Minibinder replacements against a DUF985 domain-containing protein

Target, a DUF985 domain-containing protein from unclassified Luteibacter: MTKADYIRALSMHRHREGGYFAETYRNNITIGTGRPGKDGMRSIGTCIYYMLTDDEPKGYLHRNLSPIVHFFHAGAPMTYWLLDETGRVARHVLGPDLTAGETLQLVVPGGAWKCSELHPGGTYGLLSESVMPGFEYEDSQIASRREFVALFSHAQELAAKFCRW

Starting binder: QRISEIVTDEALDEIRELARDPDDEQRAQNRIFGVVSRAITDFLRTGSSSSSEIDSVADRIEEIADAYPESSDMRERLRFVIEELRALR

Structure prediction before any mutation:
């Protein structure tokens, strides 16, 4: 399976956060969250396929109010950088080689900033994301470089590399 | 479902109204990303829209974008959405 085969078979398109995606699951049970938009209502959970590719190799800096679990499926490994509220950076590799310290599953806490990159030489890295409470754009914030450097002055190199706009 | 039945004139009018107030700009961006992403997903699964219909919707979004300076964040976001629609052709 090539990246083009996955994009076609899974009906994927580009995400504003980078990479390709398609939503595959949205639970019909909703809960009140007190969050802005949709009268504060959110699905209890949603899932997507997500893919970094050699033409879309970066997940750009963003955060979601909901925690997100990432599940590796196929392809090249992908590095994730997570920032806590103080700007401290933690590095994780999502991938199949557990002996090299890669993980098949990665939890990103709600409110944490993240960015990611496909490892060099790979044509794609395919994963799923589970978002609970479920995804709404109102819960997502994509960073501009100016905004991110204002929040985290120590993360200027990350911002230079992983801000799309 | 047809792209114009998802990205409706009413939805675009609402986005235009939200975008008039700088305090609502982020909501306008979120709304356009959400509605267009849903339309693209439906088209990729059903193939129910013509190239001219896709172009018509993209052109209406471009009219909104033309109200913004070339360097503005809103214009950049709208350009991304327009490119994704036009790539469906």
């Amino acid at each position: 399976m090539t990246k083009a085969d996955y994009i076609r078979a899974l009906s994927m398109h580009r995400h504003r956060e980078g990479g390709y995606f398609a939503e595959t699951y949205r639970n019909n049970i909703t809960i009140g969250t007190g969050r802005p938009g949709k009268d504060g209502m959110r699905s209890i959970g949603t899932c997507i396929y997500y893919m970094l590719t050699d033409d879309e190799p970066k997940g750009y800096l963003h955060r979601n109010l909901s925690p997100i679990v990432h599940f590796f499926h196929a392809g090249a490994p992908m590095t994730y950088w997570l920032l806590d509220e103080t700007g401290r950076v933690a590095r994780h590799v999502l991938g199949p080689d557990l002996t090299a310290g890669e993980t098949l599953q990665l939890v990103v806490p709600g409110g944490a900033w993240k960015c990611s990159e496909l490892h060099p030489g790979g044509t794609y890295g395919l994963l799923s994301e589970s978002v609970m409470p479920g995804f709404e754009y109102e819960d997502s914030q994509i960073a501009s470089r100016r905004e991110f450097v204002a929040l985290f002055s120590h993360a200027q190199e990350l911002a230079a590399k992983f801000c799309r706009w | 479902q047809r792209i114009s039945e998802i990205v409706t004139d009413e939805a675009l009018d609402e986005i235009r109204e939200l975008a008039r107030d700088p305090d609502d700009e982020q909501r306008a961006q979120n709304r356009i990303f959400g509605v267009v992403s849903r339309a693209i997903t439906d088209f990729l699964r059903t193939g129910s829209s013509s190239s001219s219909e896709i172009d018509s919707v993209a052109d209406r979004i471009e009219e909104i974008a033309d109200a913004y300076p070339e360097s503005s964040d809103m214009r950049e976001r709208l350009r991304f959405v327009i490119e994704e629609l036009r790539a469906l052709r």

All structures here, and every gain, loss or neutral effect, were computed rather than measured.

Mutant 1. The binder replacements were R to H at position 77 and F to Y at position 80, both in helix 4. R77 had rested against target W165, and F80 against target R14, H15, R16 and W165. With these applied, predicted binding stayed about flat, and the starting design remained the running best. H77 still met W165, while Y80 touched R16 and W165 and hydrogen-bonded to the H15 backbone, perhaps offsetting lost contact with R14.

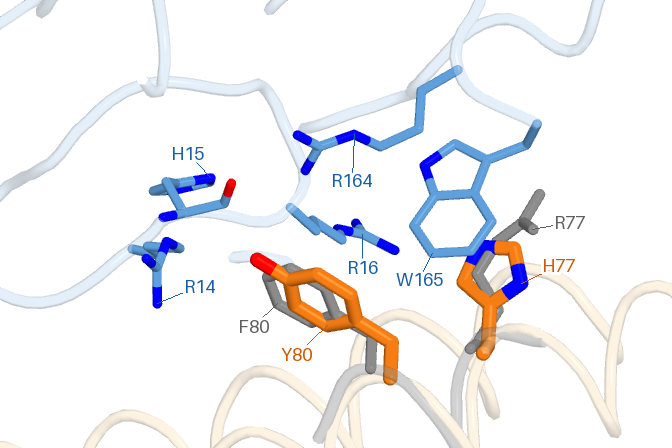
Binder replacements F80Y and R77H near target R14, H15, R16, R164 and W165, with old side chains gray, new ones orange and target residues blue. The close-ups each come from a single predicted structure, whose polar contacts are dashed; the description keeps to bonds found in a majority of the models.

Mutant 2. R to F at position 45, in helix 2, accompanied F to Y at position 80. R45 had hydrogen-bonded to the backbone of target E23, and F80 had touched target R14 through R16 and W165. The predicted verdict was severe impairment. The binder could not be placed reliably. Since Y80 had been tolerated in mutant 1, suspicion fell on F45, whose ring cannot donate a hydrogen bond.

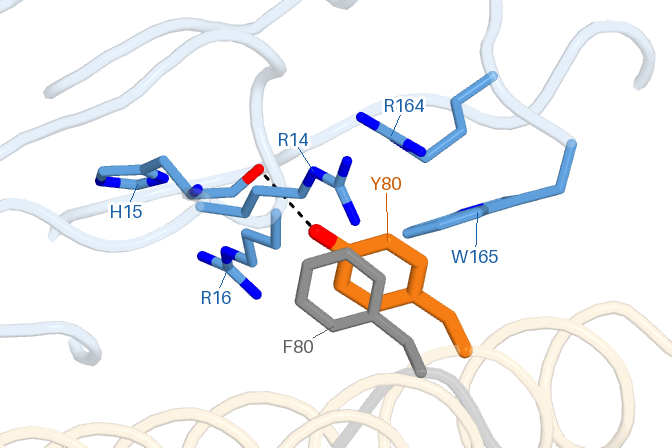
F80Y near target R14, H15, R16, R164 and W165.

Mutant 3. The replacements were S to N at position 37, in helix 2, and F to L at position 80. S37 had hydrogen-bonded to target H13, and F80 had lain between target R14 through R16 and W165. The pair greatly weakened the modelled interaction. No dependable bound structure emerged, so contacts could not explain the loss.

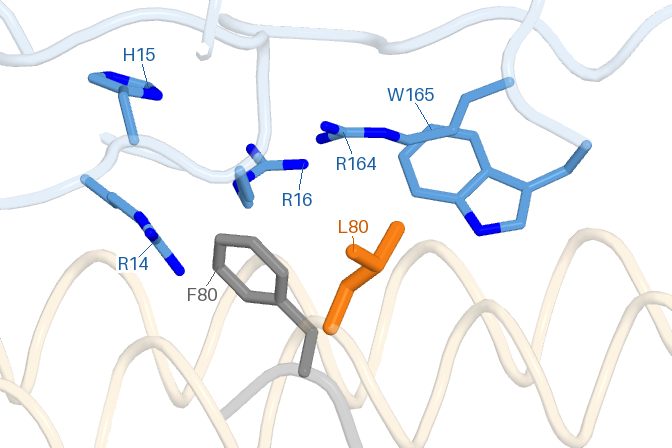
F80L near target R14, H15, R16, R164 and W165.

Mutant 4. S to D at position 37 came with R to A at position 77, changing the residues that met target H13 and W165, respectively. With both applied, predicted binding went up, and this became the running best. D37 hydrogen-bonded to target H13 and Y137 and nestled against F21 and Y137. A77 still touched W165, binder D73 joined it, and binder F80 reached target R164. The carboxylate plausibly bridged the histidine and tyrosine better than a short hydroxyl, though shrinking position 77 may also have helped.

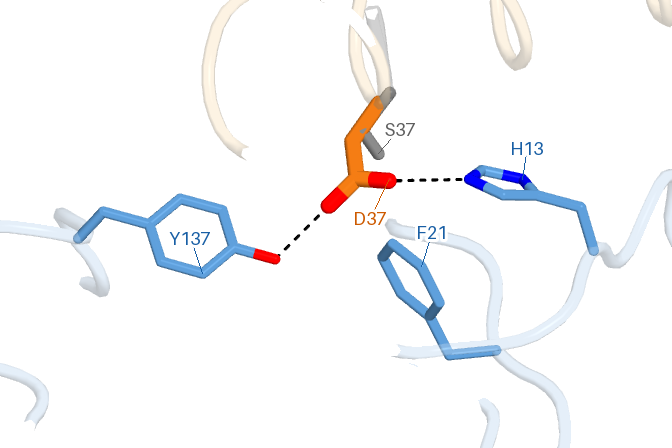
S37D near target H13, F21 and Y137.

Mutant 5. F to L at position 33, in helix 2, was paired with E to Q at position 84, in helix 4. F33 had touched target R16, Y137 and W165. E84 had lain along target R14, forming a salt bridge and hydrogen-bonding to its backbone. The computed verdict was a large impairment. L33 no longer reached W165, Q84 lost the salt bridge, and binder F80 left target R164. Losing the broad ring, the charge or both could have been responsible.

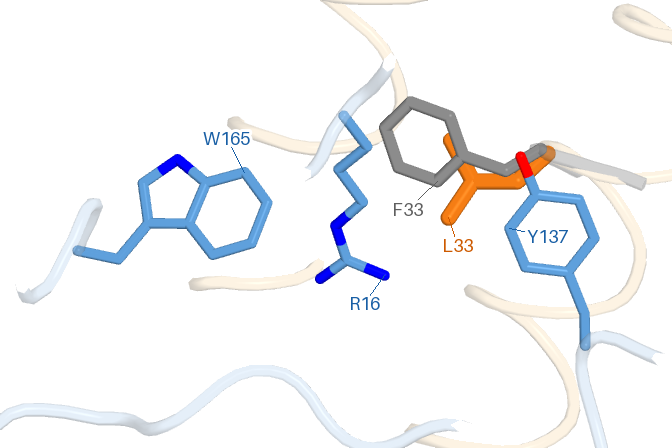
F33L near target R16, Y137 and W165.

Mutant 6. The replacements were D to W at position 37 and F to L at position 80. D37 had bonded to target H13 and Y137, and F80 had touched target R14 through R16 and R164. Together they weakened the predicted interaction. W37 leaned on target H13 and F21 and bonded to the R14 backbone, but gave up the aspartate's hydrogen bonds. L80 kept only R164, suggesting that leucine covered this surface less well than an aromatic ring.

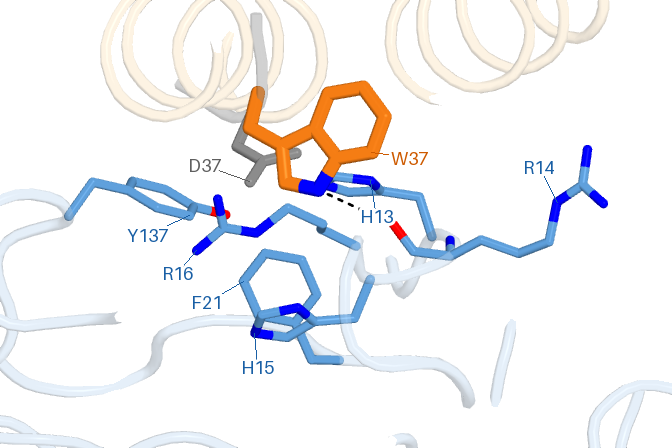
D37W near target H13, R14, H15, R16, F21 and Y137.

Mutant 7. S to D at position 51, in helix 3, accompanied E to N at position 84. S51 had no lasting target contact, whereas E84 had the salt bridge to target R14. Predicted binding stayed about level, and mutant 4 remained the running best. D51 made no steady contact either. N84 hydrogen-bonded to both the side chain and backbone of R14, apparently an adequate substitute, even though binder N30 lost its bonds to target R16 and Y137.

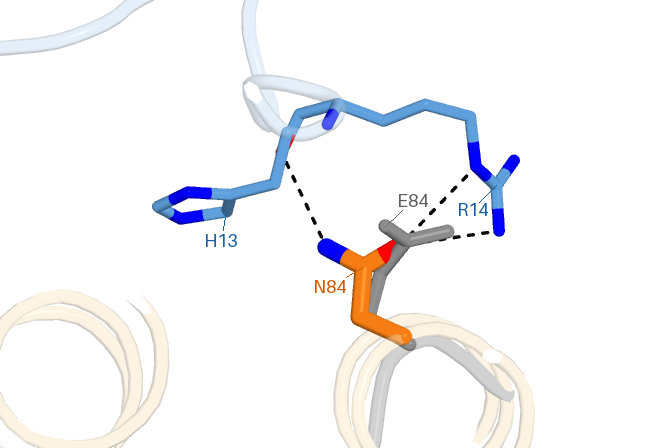
E84N near target H13 and R14.

Mutant 8. Q to Y at position 29, in helix 2, came with E to R at position 76, in helix 4. Q29 had only grazed target R16, I142 and W165, while E76 had rested on W165. The predicted verdict was impairment. Y29 merely brushed R16, and R76 still touched W165. The contacts explained little, although a positive charge near target R16 and R164 may have been unfavorable.

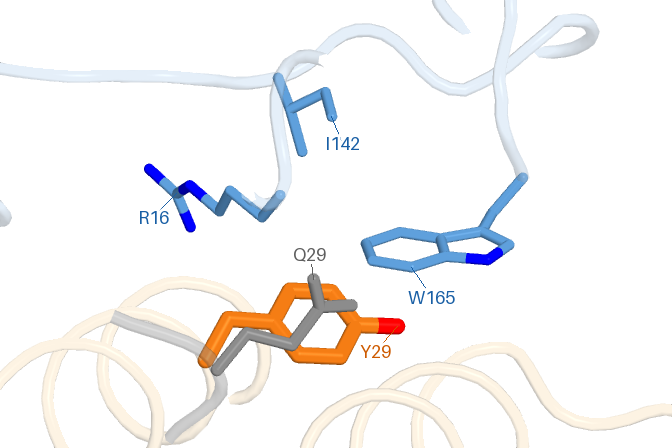
Q29Y near target R16, I142 and W165.

Mutant 9. The replacements were D to N at position 42, in helix 2, and E to N at position 84. D42 had no persistent target contact, and E84 had paired with target R14. They left the modelled interaction essentially alone and were not kept. N42 found no steady partner, and N84 again bonded to the side chain and backbone of R14. This second result suggested that hydrogen bonding could stand in for the salt bridge.

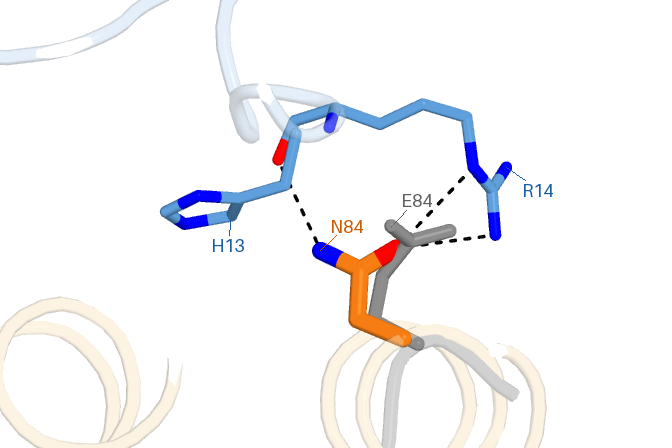
E84N beside target H13 and R14.

Mutant 10. N to Q at position 30, in helix 2, was combined with D to S at position 37. N30 had touched target Y137 and hydrogen-bonded to R16 and the backbones of Y137 and S140. D37 had linked target H13 and Y137. With these applied, predicted binding fell sharply. Q30 kept the backbone bonds and reached target E138 but lost R16. S37 lost the Y137 bond and the F21 contact. Both side chains seemed poorly sized to bridge their partners.

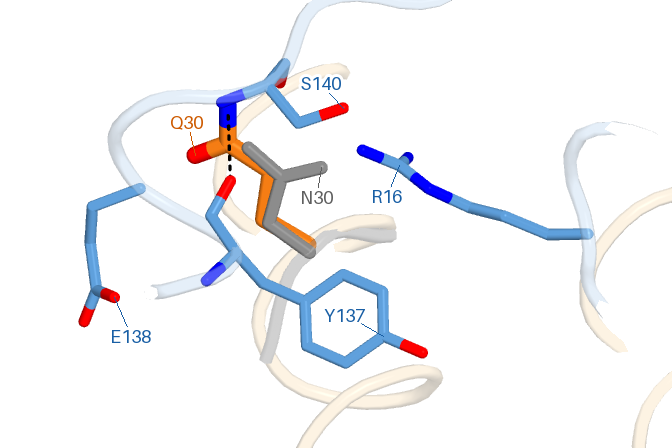
N30Q near target R16, Y137, E138 and S140.

Mutant 11. G to M at position 34, in helix 2, accompanied D to N at position 37. G34 had scarcely met target Y137, while D37 had bonded to it and to target H13. The computed verdict was impairment. M34 pressed against Y137. N37 kept both hydrogen bonds but no longer rested on that ring, and binder A77 left target W165. Methionine may have crowded the site, or the lost charge may have mattered.

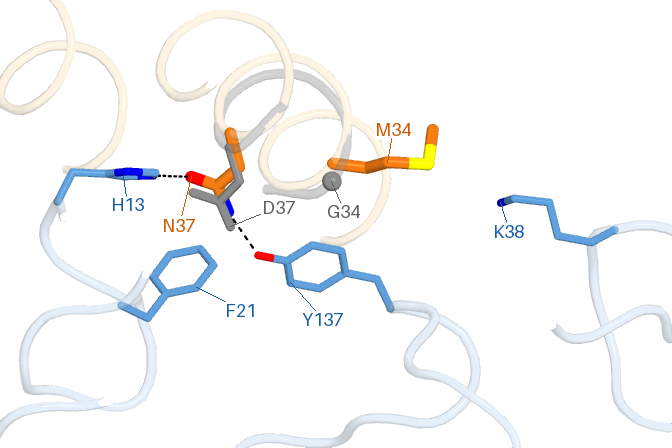
D37N and G34M near target H13, F21, K38 and Y137.

Mutant 12. The replacements were F to Y at position 33 and I to E at position 40, both in helix 2. F33 had sat among target R16, Y137 and W165, and I40 against target H13. The pair severely weakened the predicted interaction. No trustworthy arrangement of the complex was found. Adding polar groups to these nonpolar contacts may have been costly, but their effects could not be separated.

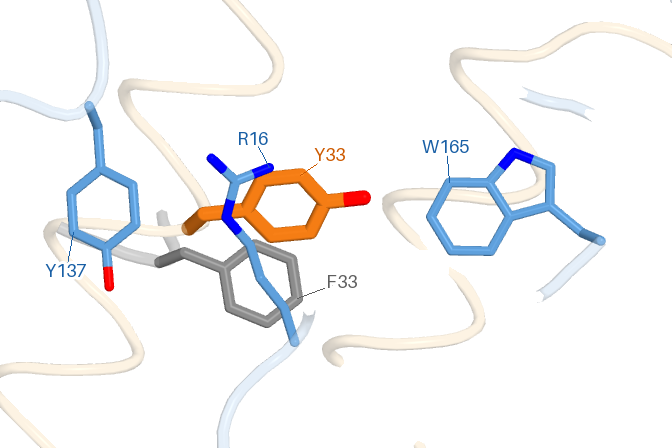
F33Y near target R16, Y137 and W165.

Mutant 13. G to A at position 34 came with E to R at position 62, in helix 3. G34 had only skimmed target Y137, and E62 had no steady target contact. With both applied, predicted binding rose, and this became the running best. A34 settled against Y137, while R62 made no lasting contact. Binder Q29 gained hydrogen bonds to target R16 and W165, though binder F80 left R16. The methyl group probably filled a small gap and steadied the helix, but an indirect contribution from R62 remained possible.

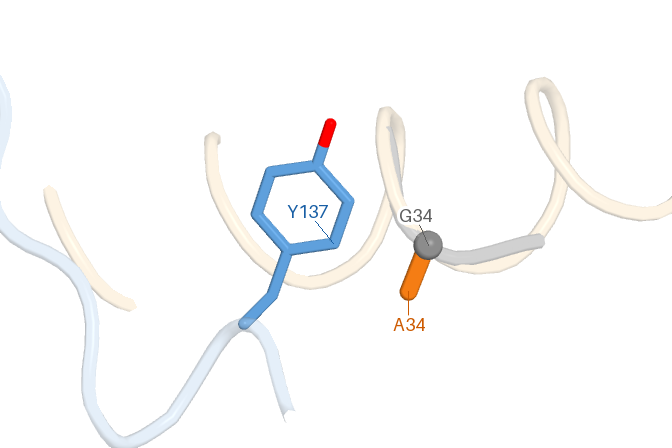
G34A near target Y137.

Mutant 14. N to S at position 30 was paired with D to E at position 37. N30 had bonded to target R16, Y137 and S140, and D37 to target H13 and Y137. The predicted verdict was a large impairment. S30 retained only Y137, and E37 touched F21 and bonded to Y137 but missed H13. Binder Q29 and F80 also lost target W165. With the charge at position 37 preserved, side-chain reach seemed the likelier problem.

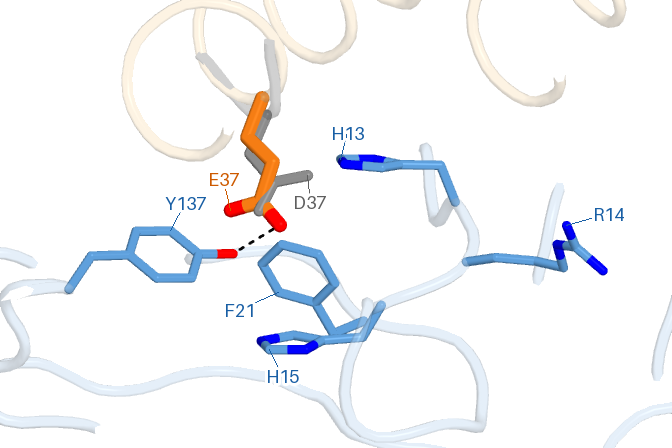
D37E near target H13, R14, H15, F21 and Y137.

Mutant 15. The replacements were F to Y at position 33 and D to S at position 37. F33 had touched target R16, Y137 and W165, and D37 target H13, F21 and Y137. They greatly weakened the modelled interaction. Y33 lost W165, S37 kept only its H13 bond, and binder Q29 lost its hydrogen bonds. The added hydroxyl may have shifted the ring away from W165, compounding the loss of the aspartate.

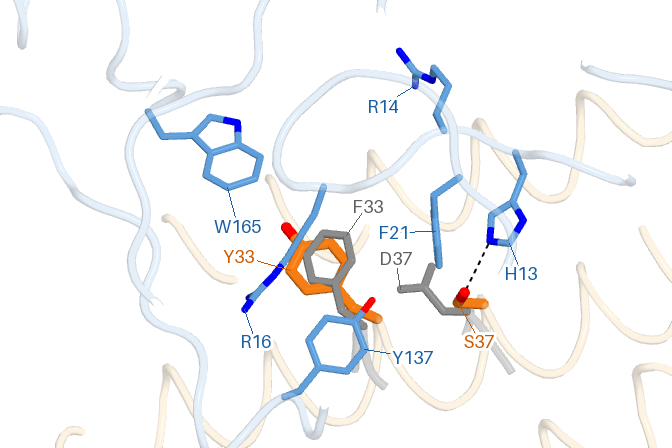
F33Y and D37S near target H13, R14, R16, F21, Y137 and W165.

Mutant 16. Q to L at position 29 accompanied E to H at position 84. Q29 had hydrogen-bonded to target R16 and W165, and E84 had held target R14. With these applied, predicted binding dropped steeply. L29, unable to form side-chain hydrogen bonds, just brushed R16. H84 still bonded to R14 but lost the salt bridge and backbone bond, and binder F80 left R14. Unlike the tolerated N84, histidine missed the backbone, which may have added to the loss.

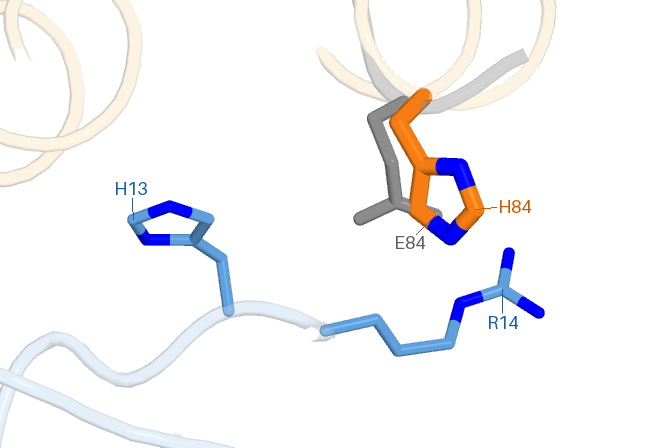
E84H near target H13 and R14.

Mutant 17. F to Q at position 33 came with A to Y at position 34. Both old residues had touched target Y137, and F33 also target R16 and W165. The computed verdict was severe impairment. Both new residues still met Y137, but Q33 lost W165, as did binder Q29 and F80. Like L33 and Y33, glutamine seemed unable to hold that tryptophan, and the bulky Y34 may have disturbed the fit.

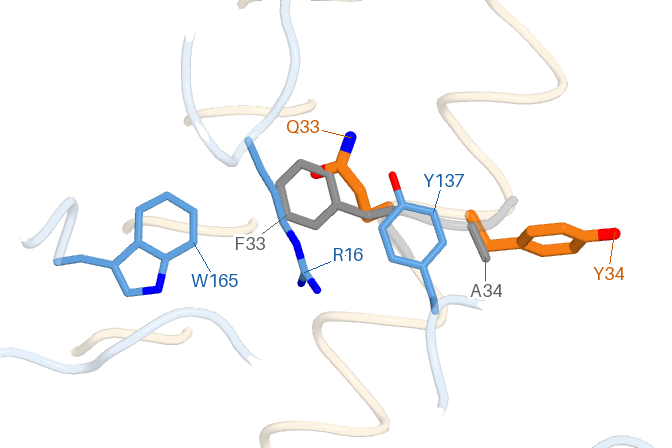
F33Q and A34Y near target R16, Y137 and W165.

Mutant 18. The replacements were N to D at position 30 and D to S at position 37. N30 had bonded to target R16 and the Y137 and S140 backbones, and D37 to target H13 and Y137. The pair sharply weakened the predicted interaction. D30 formed a salt bridge with R16 but lost the backbone bonds, plausibly because a carboxylate lacks the amide's donor group. S37 kept only H13, and binder Q29 lost its hydrogen bonds.

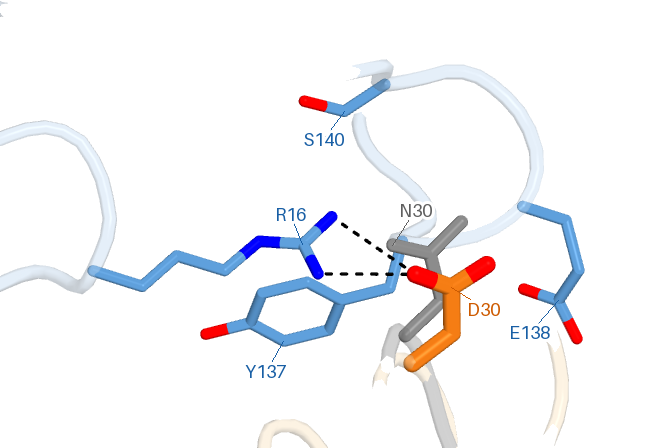
N30D near target R16, Y137, E138 and S140.

The overall best was mutant 13, carrying G to A at position 34, S to D at position 37, E to R at position 62 and R to A at position 77. Its modelled interface was confident, and it was predicted to bind far better than the start.

Final binder: QRISEIVTDEALDEIRELARDPDDEQRAQNRIFAVVDRAITDFLRTGSSSSSEIDSVADRIREIADAYPESSDMREALRFVIEELRALR

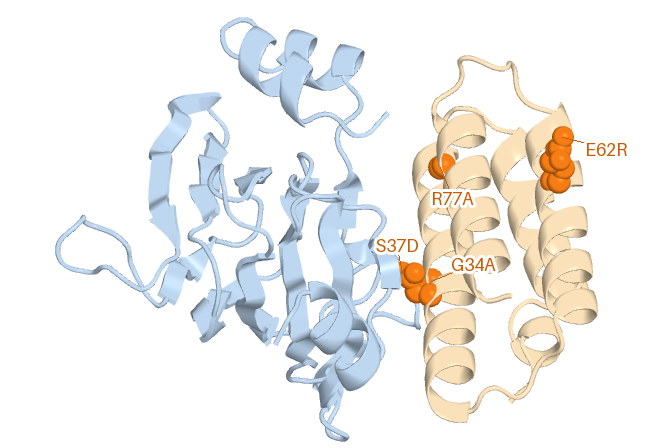
The final complex, with the target pale blue, the binder pale orange and side chains that differ from the start as orange spheres.

The predictions favored an interface carried by binder helices 2 and 4, although paired replacements left individual preferences as inferences. On helix 2, they favored amides at positions 29 and 30, with Q29 bonding to target R16 and W165, and N30 to R16 and the Y137 and S140 backbones. They favored phenylalanine at 33 among target R16, Y137 and W165, a small alanine at 34 against Y137, and aspartate at 37 between H13 and Y137. Nonpolar I40 against target H13 and the donor R45 at the target E23 backbone appeared worth keeping.

On helix 4, the predictions favored an aromatic ring at 80 and either glutamate or asparagine at 84, bonding to both the side chain and backbone of target R14. Alanine sufficed at 77, joining binder D73 and E76 around target W165. They disfavored mutants with bulk at 34, leucine at 80, arginine at 76 or any tested departure from Q29, N30, F33 or D37, even when the new residue was chemically close.